The target is a DUF427 domain-containing protein from Aurantimonadaceae.

Target sequence: MSDERTAQIRERITIEPAPRTVTATFEGATLARSGKALLLKERGHDPVFYLPKEDVEMALMTPTDRHTTCPWKGEARYWSIRDGEKTADNAVWAYDTPHDGVGEIAGHVAFDRRFVEVAETD

Starting minibinder sequence: QSEDYRELLERFLAAYEAYQESLASGRANEADEELFVELYLEVDEVVEELRSSDRPLSRDERYFIQQFQLFP

Computed backbone of the complex, before any changes:
Amino acid sequence: MSDERTAQIRERITIEPAPRTVTATFEGATLARSGKALLLKERGHDPVFYLPKEDVEMALMTPTDRHTTCPWKGEARYWSIRDGEKTADNAVWAYDTPHDGVGEIAGHVAFDRRFVEVAETD
Amino acid sequence: QSEDYRELLERFLAAYEAYQESLASGRANEADEELFVELYLEVDEVVEELRSSDRPLSRDERYFIQQFQLFP
């Protein structure tokens, strides 16, 4: 069954290095700038950039109790952003123990584009 | 048509909540997981069909897609 699940994951999801530097900005403040971002494409979803936690200002983020489950990627855990009085609840997520078929996103976070501008830069 | 999307979304969210509750209680439940995955796949297939459509999407169809995309 794990081999069959891995095949389903690889059929639905592709992960590749992002071609350019990716920045994440929250209300004028830079949250991240990374030349090592991954671009995840998934059936039924818009593409998502995953940035290594080492390139992210995690000090502006507070863990929350929100968890969601994706059958393909695993369980997501969340943070809220707080920059002074500016906040965005559950705007950052990670798959800390992703399924084998998407193991590359371990150690990375992604951003909710309703609150965070995620852009490619040169 | 709009009632069909609403009903499917409600079933998916209910299955998700049931599965999450079983995980949180430490009482692993294969039936809850199987139902969640089955409905996730059904929703995913509908979303893929809607997103590949050449026609304008209705308000309910756009809402359906948006709700699924909250599950990254």
């Amino acid at each position: 069954m794990s081999d069959e699940r891995t095949a389903q994951i690889r059929e639905r999801i592709t992960i590749e290095p992002a071609p350019r530097t990716v920045t994440a900005t929250f209300e004028g403040a830079t949250l991240a700038r990374s030349g090592k971002a991954l671009l995840l494409k998934e059936r039924g979803h818009d593409p998502v950039f995953y940035l290594p936690k080492e390139d992210v200002e995690m000090a502006l983020m507070t863990p929350t109790d929100r968890h969601t489950t994706c059958p393909w990627k695993g369980e997501a855990r969340y943070w809220s952003i707080r920059d002074g009085e500016k906040t965005a609840d559950n705007a950052v997520w990670a798959y800390d123990t992703p399924h084998d078929g998407v193991g590359e996103i371990a150690g990375h976070v992604a951003f909710d584009r309703r609150f965070v501008e995620v852009a490619e830069t040169d | 048509q709009s009632e069909d999307y609403r009903e499917l979304l409600e079933r998916f969210l209910a299955a998700y909540e049931a599965y999450q509750e079983s995980l949180a209680s430490g009482r692993a439940n294969e039936a809850d997981e199987e139902l969640f995955v089955e409905l996730y796949l059904e929703v995913d297939e509908v979303v893929e069909e809607l997103r590949s459509s050449d026609r304008p999407l209705s308000r309910d169809e756009r809402y359906f897609i948006q709700q699924f995309q909250l599950f990254p």

All structures and changes in binding described here are computed predictions, and none has been measured.

## Step 1: Positions 20, 40 and 51

Q20L+Y40M+R51K is predicted to diminish binding, so the starting design remains the parent sequence, the best so far and the basis for the next step. On binder helix 1, Leu20 only packs against target Thr69, where glutamine made a hydrogen bond. On helix 2, Met40 keeps tyrosine's contact with target Pro71 but loses Trp72. Lys51 preserves the salt bridge to target Asp46, without arginine's packing on Gly44 or hydrogen bond to the His45 backbone. Any of these losses could matter, and new contacts from binder Glu45 and Glu48 apparently do not compensate.

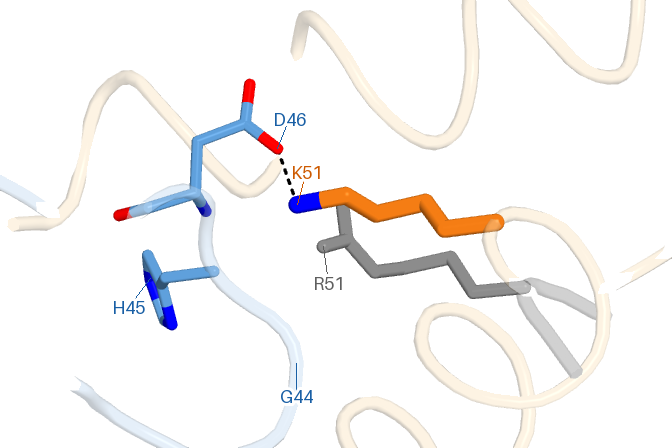
R51K beside target Gly44, His45 and Asp46, with the old side chain gray, the new one orange and target residues blue. The close-ups each come from a single predicted structure, whose polar contacts are dashed; only those that persist from model to model count as bonds in the text.

## Step 2: Phenylalanine at 48

E48F leaves predicted binding about the same and is not kept. Like the glutamate it replaces on helix 2, the ring lies against target Arg43, while binder Glu45 gains a salt bridge to that arginine. A larger nonpolar surface seems to offer no advantage here.

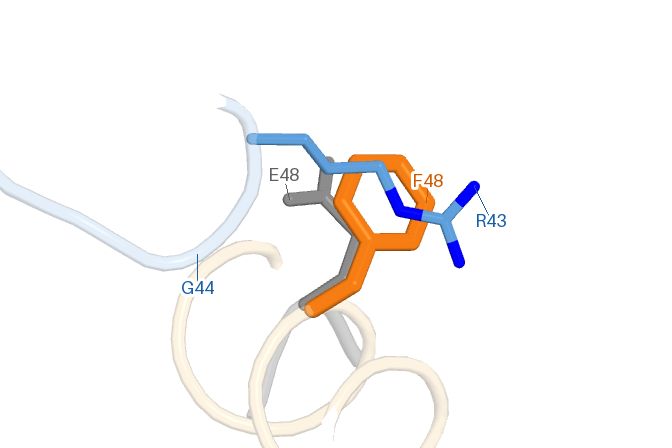
E48F with target Arg43 and Gly44.

## Step 3: Asparagine at 48

With E48N, predicted affinity is essentially unchanged, and the parent sequence stands. The shorter, neutral amide still rests on target Arg43, suggesting that this contact does not depend on a negative charge.

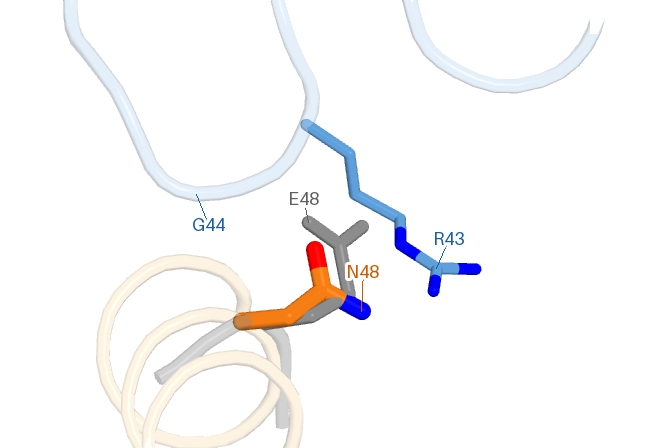
E48N next to target Arg43 and Gly44.

## Step 4: Positions 36, 40 and 41

F36W+Y40W+L41I is predicted to boost binding and becomes the parent sequence. All three helix 2 positions keep their target partners and extend their reach: Trp36 adds Cys70 to Thr69 and Pro71, Trp40 adds Cys70 to Pro71 and Trp72, and Ile41 adds Arg12 to Trp72. At target Gly44, binder Glu48 gains a hydrogen bond to the backbone while Arg51 loses its packing.

The broad indole rings plausibly cover the nonpolar Cys70–Trp72 stretch of the target loop more fully, and proline is a good stacking partner for aromatics. Because the substitutions arrive together, none can be credited alone.

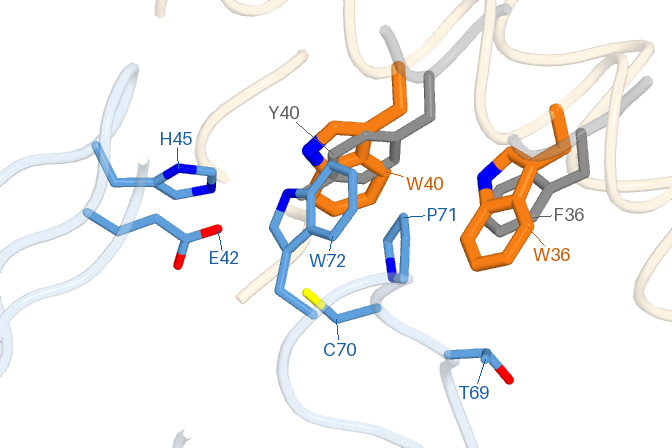
Y40W and F36W with target Glu42, His45, Thr69, Cys70, Pro71 and Trp72.

## Step 5: Positions 36, 48 and 71

W36Y+E48R+F71S brings a large predicted loss and is dropped. The complex cannot be modelled reliably, so only the old contacts offer clues. Binder Trp36 covered target Thr69 through Pro71, Glu48 met target Arg43 and Gly44, and Phe71, in the binder's tail, hydrogen-bonded through its backbone to target His45. Shrinking the aromatics or placing a positive charge near Arg43 could each be responsible.

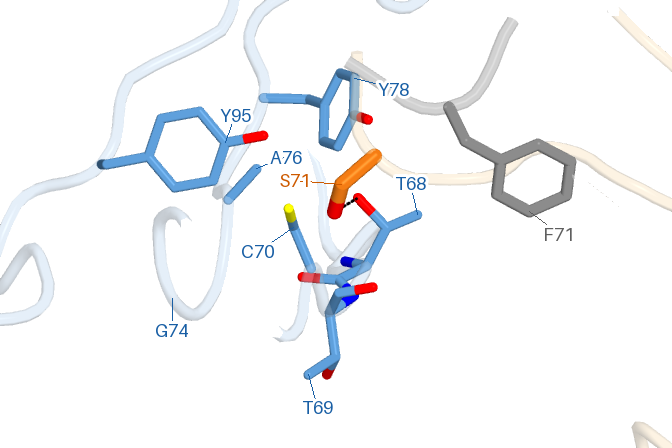
F71S with target residues including Thr68, Thr69, Cys70, Tyr78 and Tyr95.

## Step 6: Leucine at 48

E48L makes no appreciable difference to predicted binding and is not adopted. Leucine only grazes target Arg43 and cannot make glutamate's hydrogen bond to the Gly44 backbone. Binder Ile41, Arg51 and Phe68 also lose contacts, perhaps offset by a new salt bridge from binder Asp44 to target Arg43.

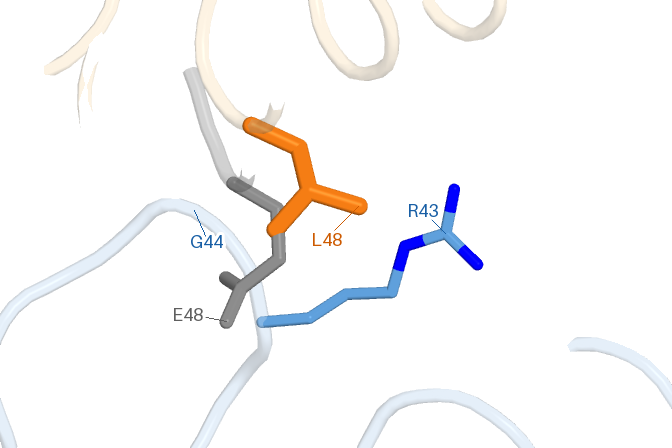
E48L near target Arg43 and Gly44.

## Step 7: Isoleucine at 44

Predicted affinity holds level with D44I, so the parent sequence stays. This helix 2 position gives up its salt bridge to target Arg12 and spreads its packing from Arg43 to Gly44 and Trp72. Binder Glu48 now pairs with target Arg43, but both it and Arg51 lose hydrogen bonds to the target backbone. The gains and losses appear to cancel.

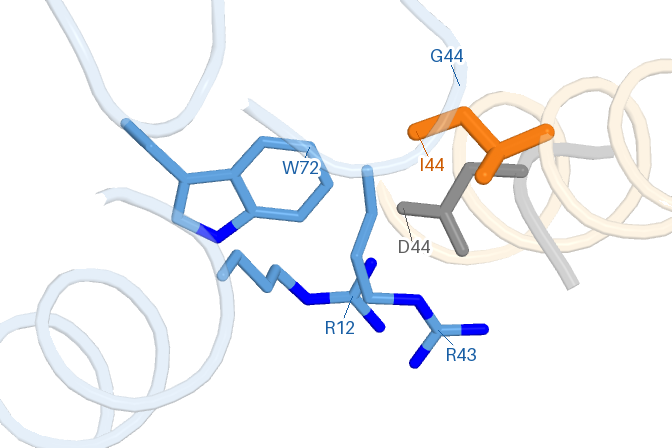
D44I among target Arg12, Arg43, Gly44 and Trp72.

## Step 8: Asparagine at 69

Q69N gives a predicted gain and is carried forward. On binder helix 3, glutamine hydrogen-bonded to the backbone of target Gly44 and packed against His45. Asparagine, one methylene shorter, merely brushes His45. The gain belongs to this substitution alone, but the contacts do not explain it.

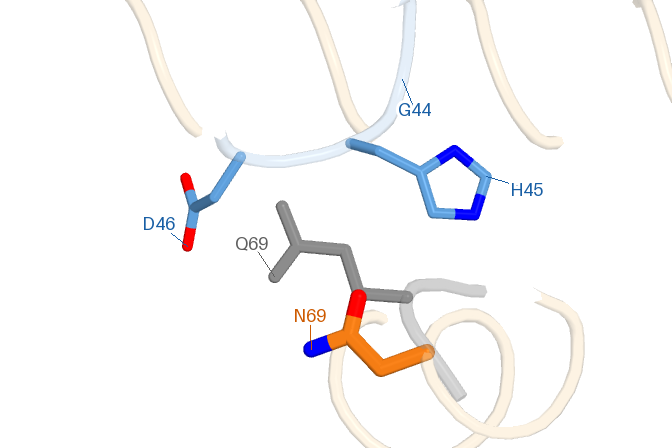
Q69N with target Gly44, His45 and Asp46.

## Step 9: Positions 33, 41 and 51

For E33Q+I41P+R51H, predicted affinity is far lower, and none is kept. Neutral Gln33 loses the salt bridge to target Arg5. Pro41 gives up packing on target Arg12 and Trp72 and, lacking a backbone NH, may distort helix 2. His51 scarcely reaches target Asp46, whereas arginine formed a salt bridge there and hydrogen-bonded to the Gly44 and His45 backbone. Binder Tyr16 and Trp36 also lose target Thr69 and Cys70, respectively, so the disturbance extends beyond the substituted sites.

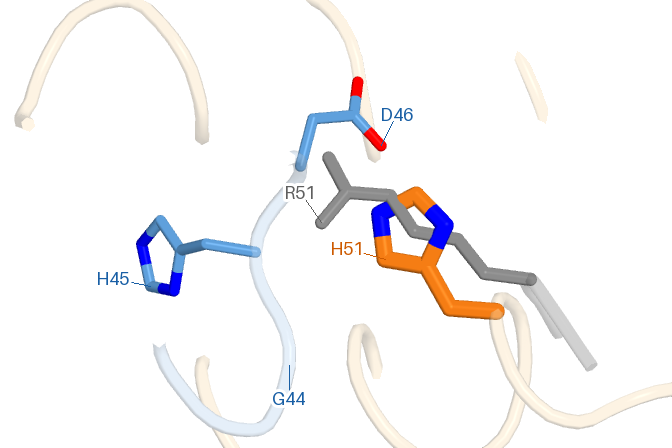
R51H beside target Gly44, His45 and Asp46.

## Step 10: Positions 41, 45 and 68

I41F+E45R+F68V is predicted to diminish binding sharply and is discarded. Phe41 retains isoleucine's target partners, Arg12 and Trp72. Arg45 finds no stable contact and may be repelled by target Arg12, which glutamate lightly touched. On helix 3, the small Val68 loses most of phenylalanine's packing against target Gly44 and His45. Binder Asp44 also ends up near the like-charged target Glu42, so both lost packing and repulsion may contribute.

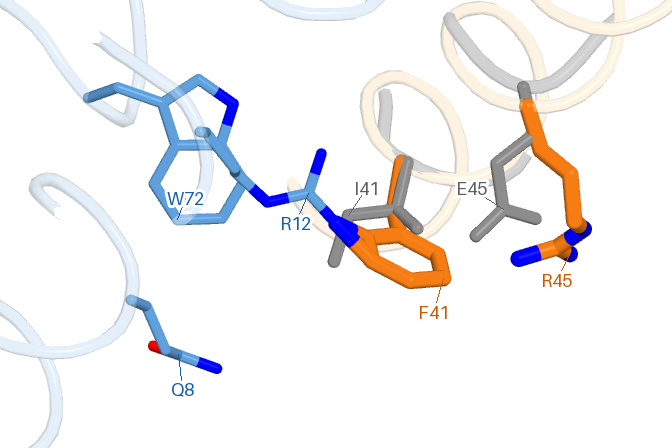
I41F and E45R with target Gln8, Arg12 and Trp72.

## Step 11: Positions 48, 70 and 72

E48D+L70I+P72A produces a large predicted loss, leaving the parent sequence in place. Asp48 still meets target Arg43 but loses the hydrogen bond to Gly44, and binder Arg51 stops packing against target Asp46. Ile70 keeps its backbone hydrogen bond to target Arg66. The terminal Ala72 retains target Tyr78, Trp93 and Tyr95 and adds a backbone bond to Lys73. These modest changes hardly explain so large a loss; one possibility is that proline's ring holds the tail in its bound shape.

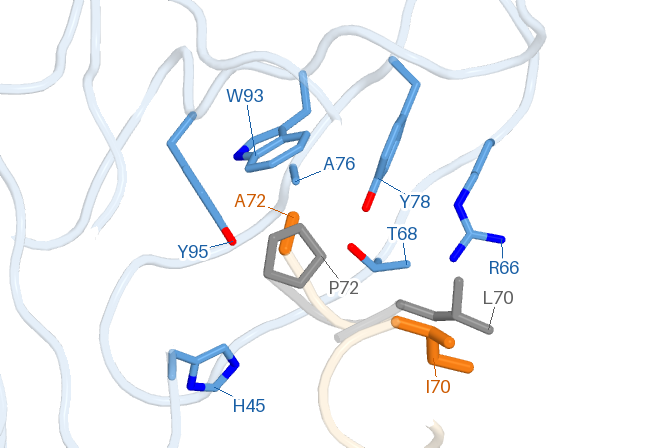
P72A and L70I with target residues including Arg66, Tyr78, Trp93 and Tyr95.

## Step 12: Positions 48, 51 and 72

With E48R+R51A+P72A, predicted affinity is much lower, and the set is dropped. Ala51 forfeits all of arginine's contacts with target Gly44, His45 and Asp46. Arg48 touches target Gly44 without glutamate's hydrogen bond, and binder Val47 and Phe68 lose their packing on that loop, although Asp44 gains a hydrogen bond to target His45. Ala72 still reaches the target's aromatic residues but may loosen the tail. Losing so much of the loop interface is a likely contributor.

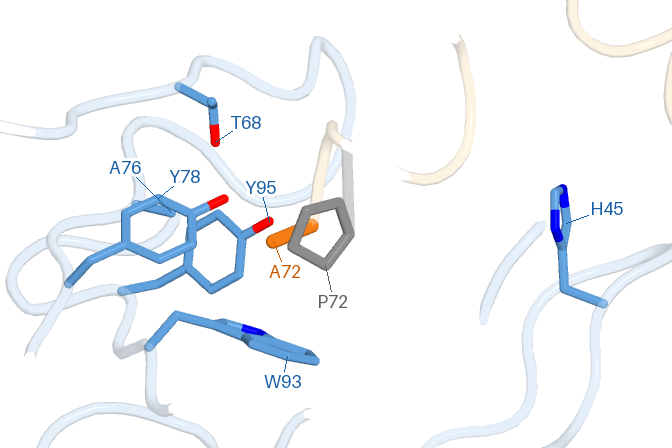
P72A with target His45, Thr68, Ala76, Tyr78, Trp93 and Tyr95.

## Step 13: Isoleucine at 23

L23I is predicted to be neutral for binding and is not retained. Neither isomer makes a lasting target contact from this helix 1 position. Binder Arg51 loses its packing on target Asp46 at no evident cost.

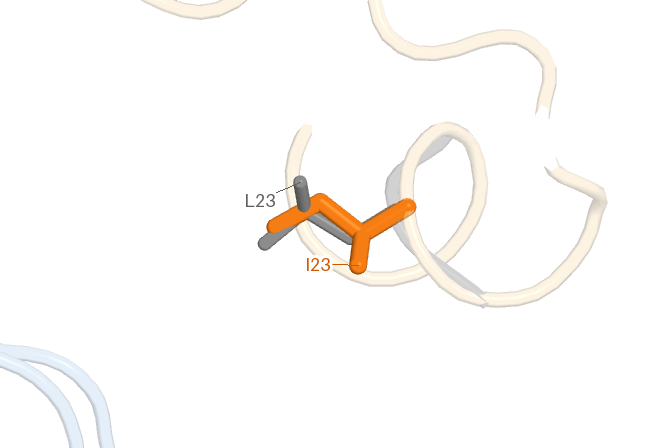
L23I, with no target residue close enough to draw.

## Step 14: Positions 37, 44 and 53

With V37I+D44A+S53A, predicted affinity is higher, and all three enter the parent sequence. Ile37 brings a slightly larger side chain to valine's target partners, Pro71 and Trp72. Ala44 surrenders the salt bridge to target Arg12, and binder Glu45 takes it up, while Ile41 loses contact with that arginine. Loop position 53 has no stable target contact before or after. Fuller packing or the rearranged charge pair could account for the gain, but neither is tested separately.

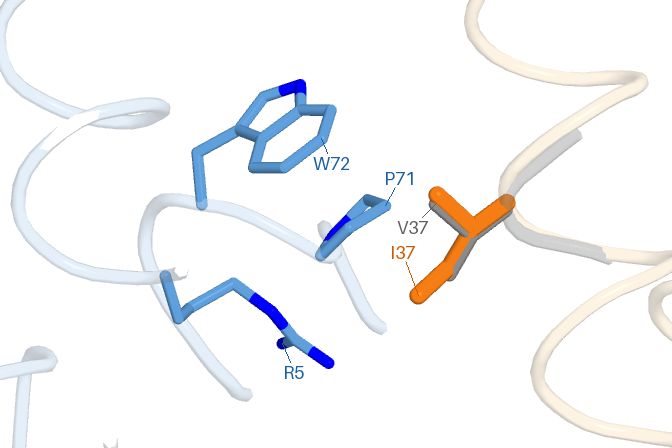
V37I with target Arg5, Pro71 and Trp72.

## Step 15: Positions 23, 28 and 30

L23I+A28L+E30P yields neither a predicted gain nor a loss, and the parent sequence stands. The sites lie in helix 1, the following loop and the start of helix 2. None engages the target steadily in either form, which fits the outcome.

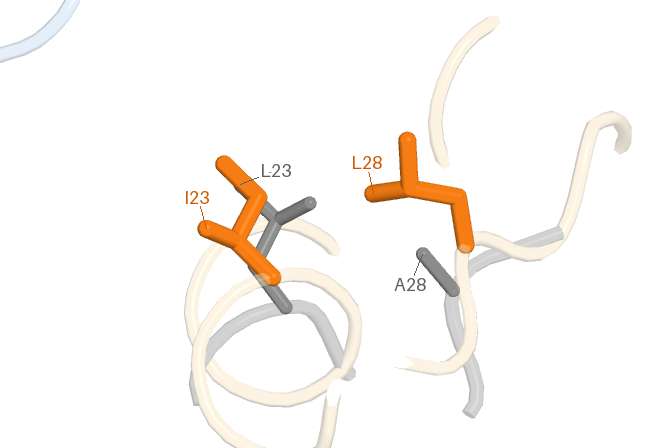
L23I and A28L, with no target residue near enough to show.

## Step 16: Positions 16, 30 and 32

Y16H+E30P+D32I leaves predicted affinity about where it was and is not kept. On helix 1, His16 preserves tyrosine's packing on target Thr69 and its hydrogen bond to that residue's backbone, and also touches Thr68. Either polar ring seems able to serve. Positions 30 and 32 stay off the interface, and added contacts from binder Tyr19, Gln20 and Glu45 bring no net benefit.

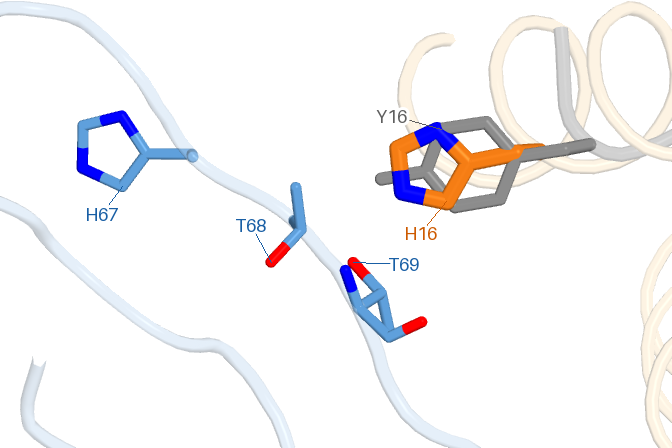
Y16H beside target His67, Thr68 and Thr69.

## Step 17: Positions 3, 30 and 66

E3I+E30P+Q66E has no clear effect on predicted binding, so the parent sequence is unchanged. The sites, one on each helix, lack steady target contacts before and after, which probably explains why the altered charges are tolerated.

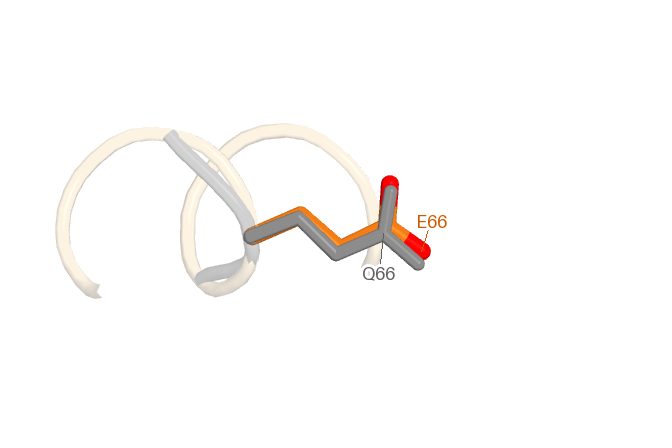
Q66E, with no target residue within drawing distance.

## Step 18: Positions 45, 48 and 68

E45M+E48Y+F68M results in a predicted loss and is set aside. Uncharged Met45 cannot keep glutamate's salt bridges to target Arg12 and Arg43. Tyr48 lies against target Arg43 but loses the packing and hydrogen bond at Gly44, and Met68 holds target His45 while also losing Gly44. Since position 48 tolerated an aromatic in an earlier parent sequence, the other two substitutions are the likelier causes.

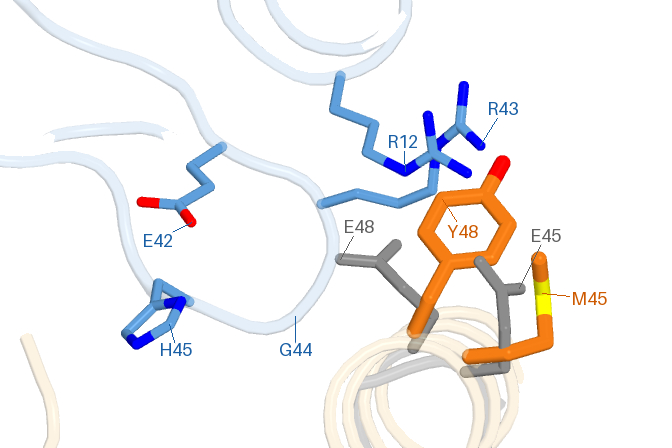
E48Y and E45M with target Arg12, Glu42, Arg43, Gly44 and His45.

## The resulting design

The best design is the parent sequence from step 14, carrying F36W+V37I+Y40W+L41I+D44A+S53A+Q69N. Its predicted affinity is far higher than the starting design's, and its interface is modelled with confidence.

Final sequence: QSEDYRELLERFLAAYEAYQESLASGRANEADEELWIELWIEVAEVVEELRSADRPLSRDERYFIQQFNLFP

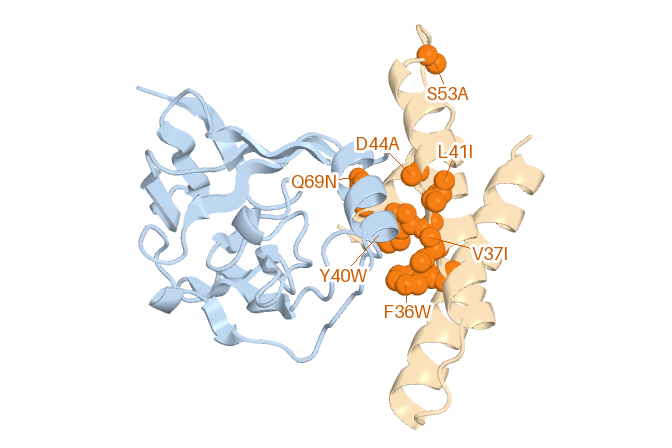
The final complex, with the target pale blue, the binder pale orange and side chains that differ from the start as orange spheres.

## What the predictions favor

The predictions favor generous hydrophobic coverage of the target's Thr69–Trp72 loop, supplied by binder Trp36, Ile37, Trp40 and Ile41, although these were introduced in groups. Polar side chains at binder 16 and 20 add hydrogen bonds at target Thr69.

At the target's Arg43–Asp46 loop, they favor binder Arg51, which combines a salt bridge with hydrogen bonding to the backbone, and the ring of Phe68. Acidic residues at binder 33 and 45 complement target Arg5, Arg12 and Arg43. The binder's tail is best left as Phe71 and Pro72, with the proline against target Tyr78 and Trp93. Asparagine is preferred to glutamine at binder 69. Position 44 needs no charge, and 48 accepts phenylalanine, asparagine or leucine without benefit.

The predictions argue against replacing binder Glu45, Arg51, Phe68, Phe71 or Pro72, adding positive charge near the target's arginines, or placing proline in the middle of helix 2. Each of these warnings rests on combined substitutions, so the individual costs are uncertain. Steps confined to positions away from the interface bring no predicted gain.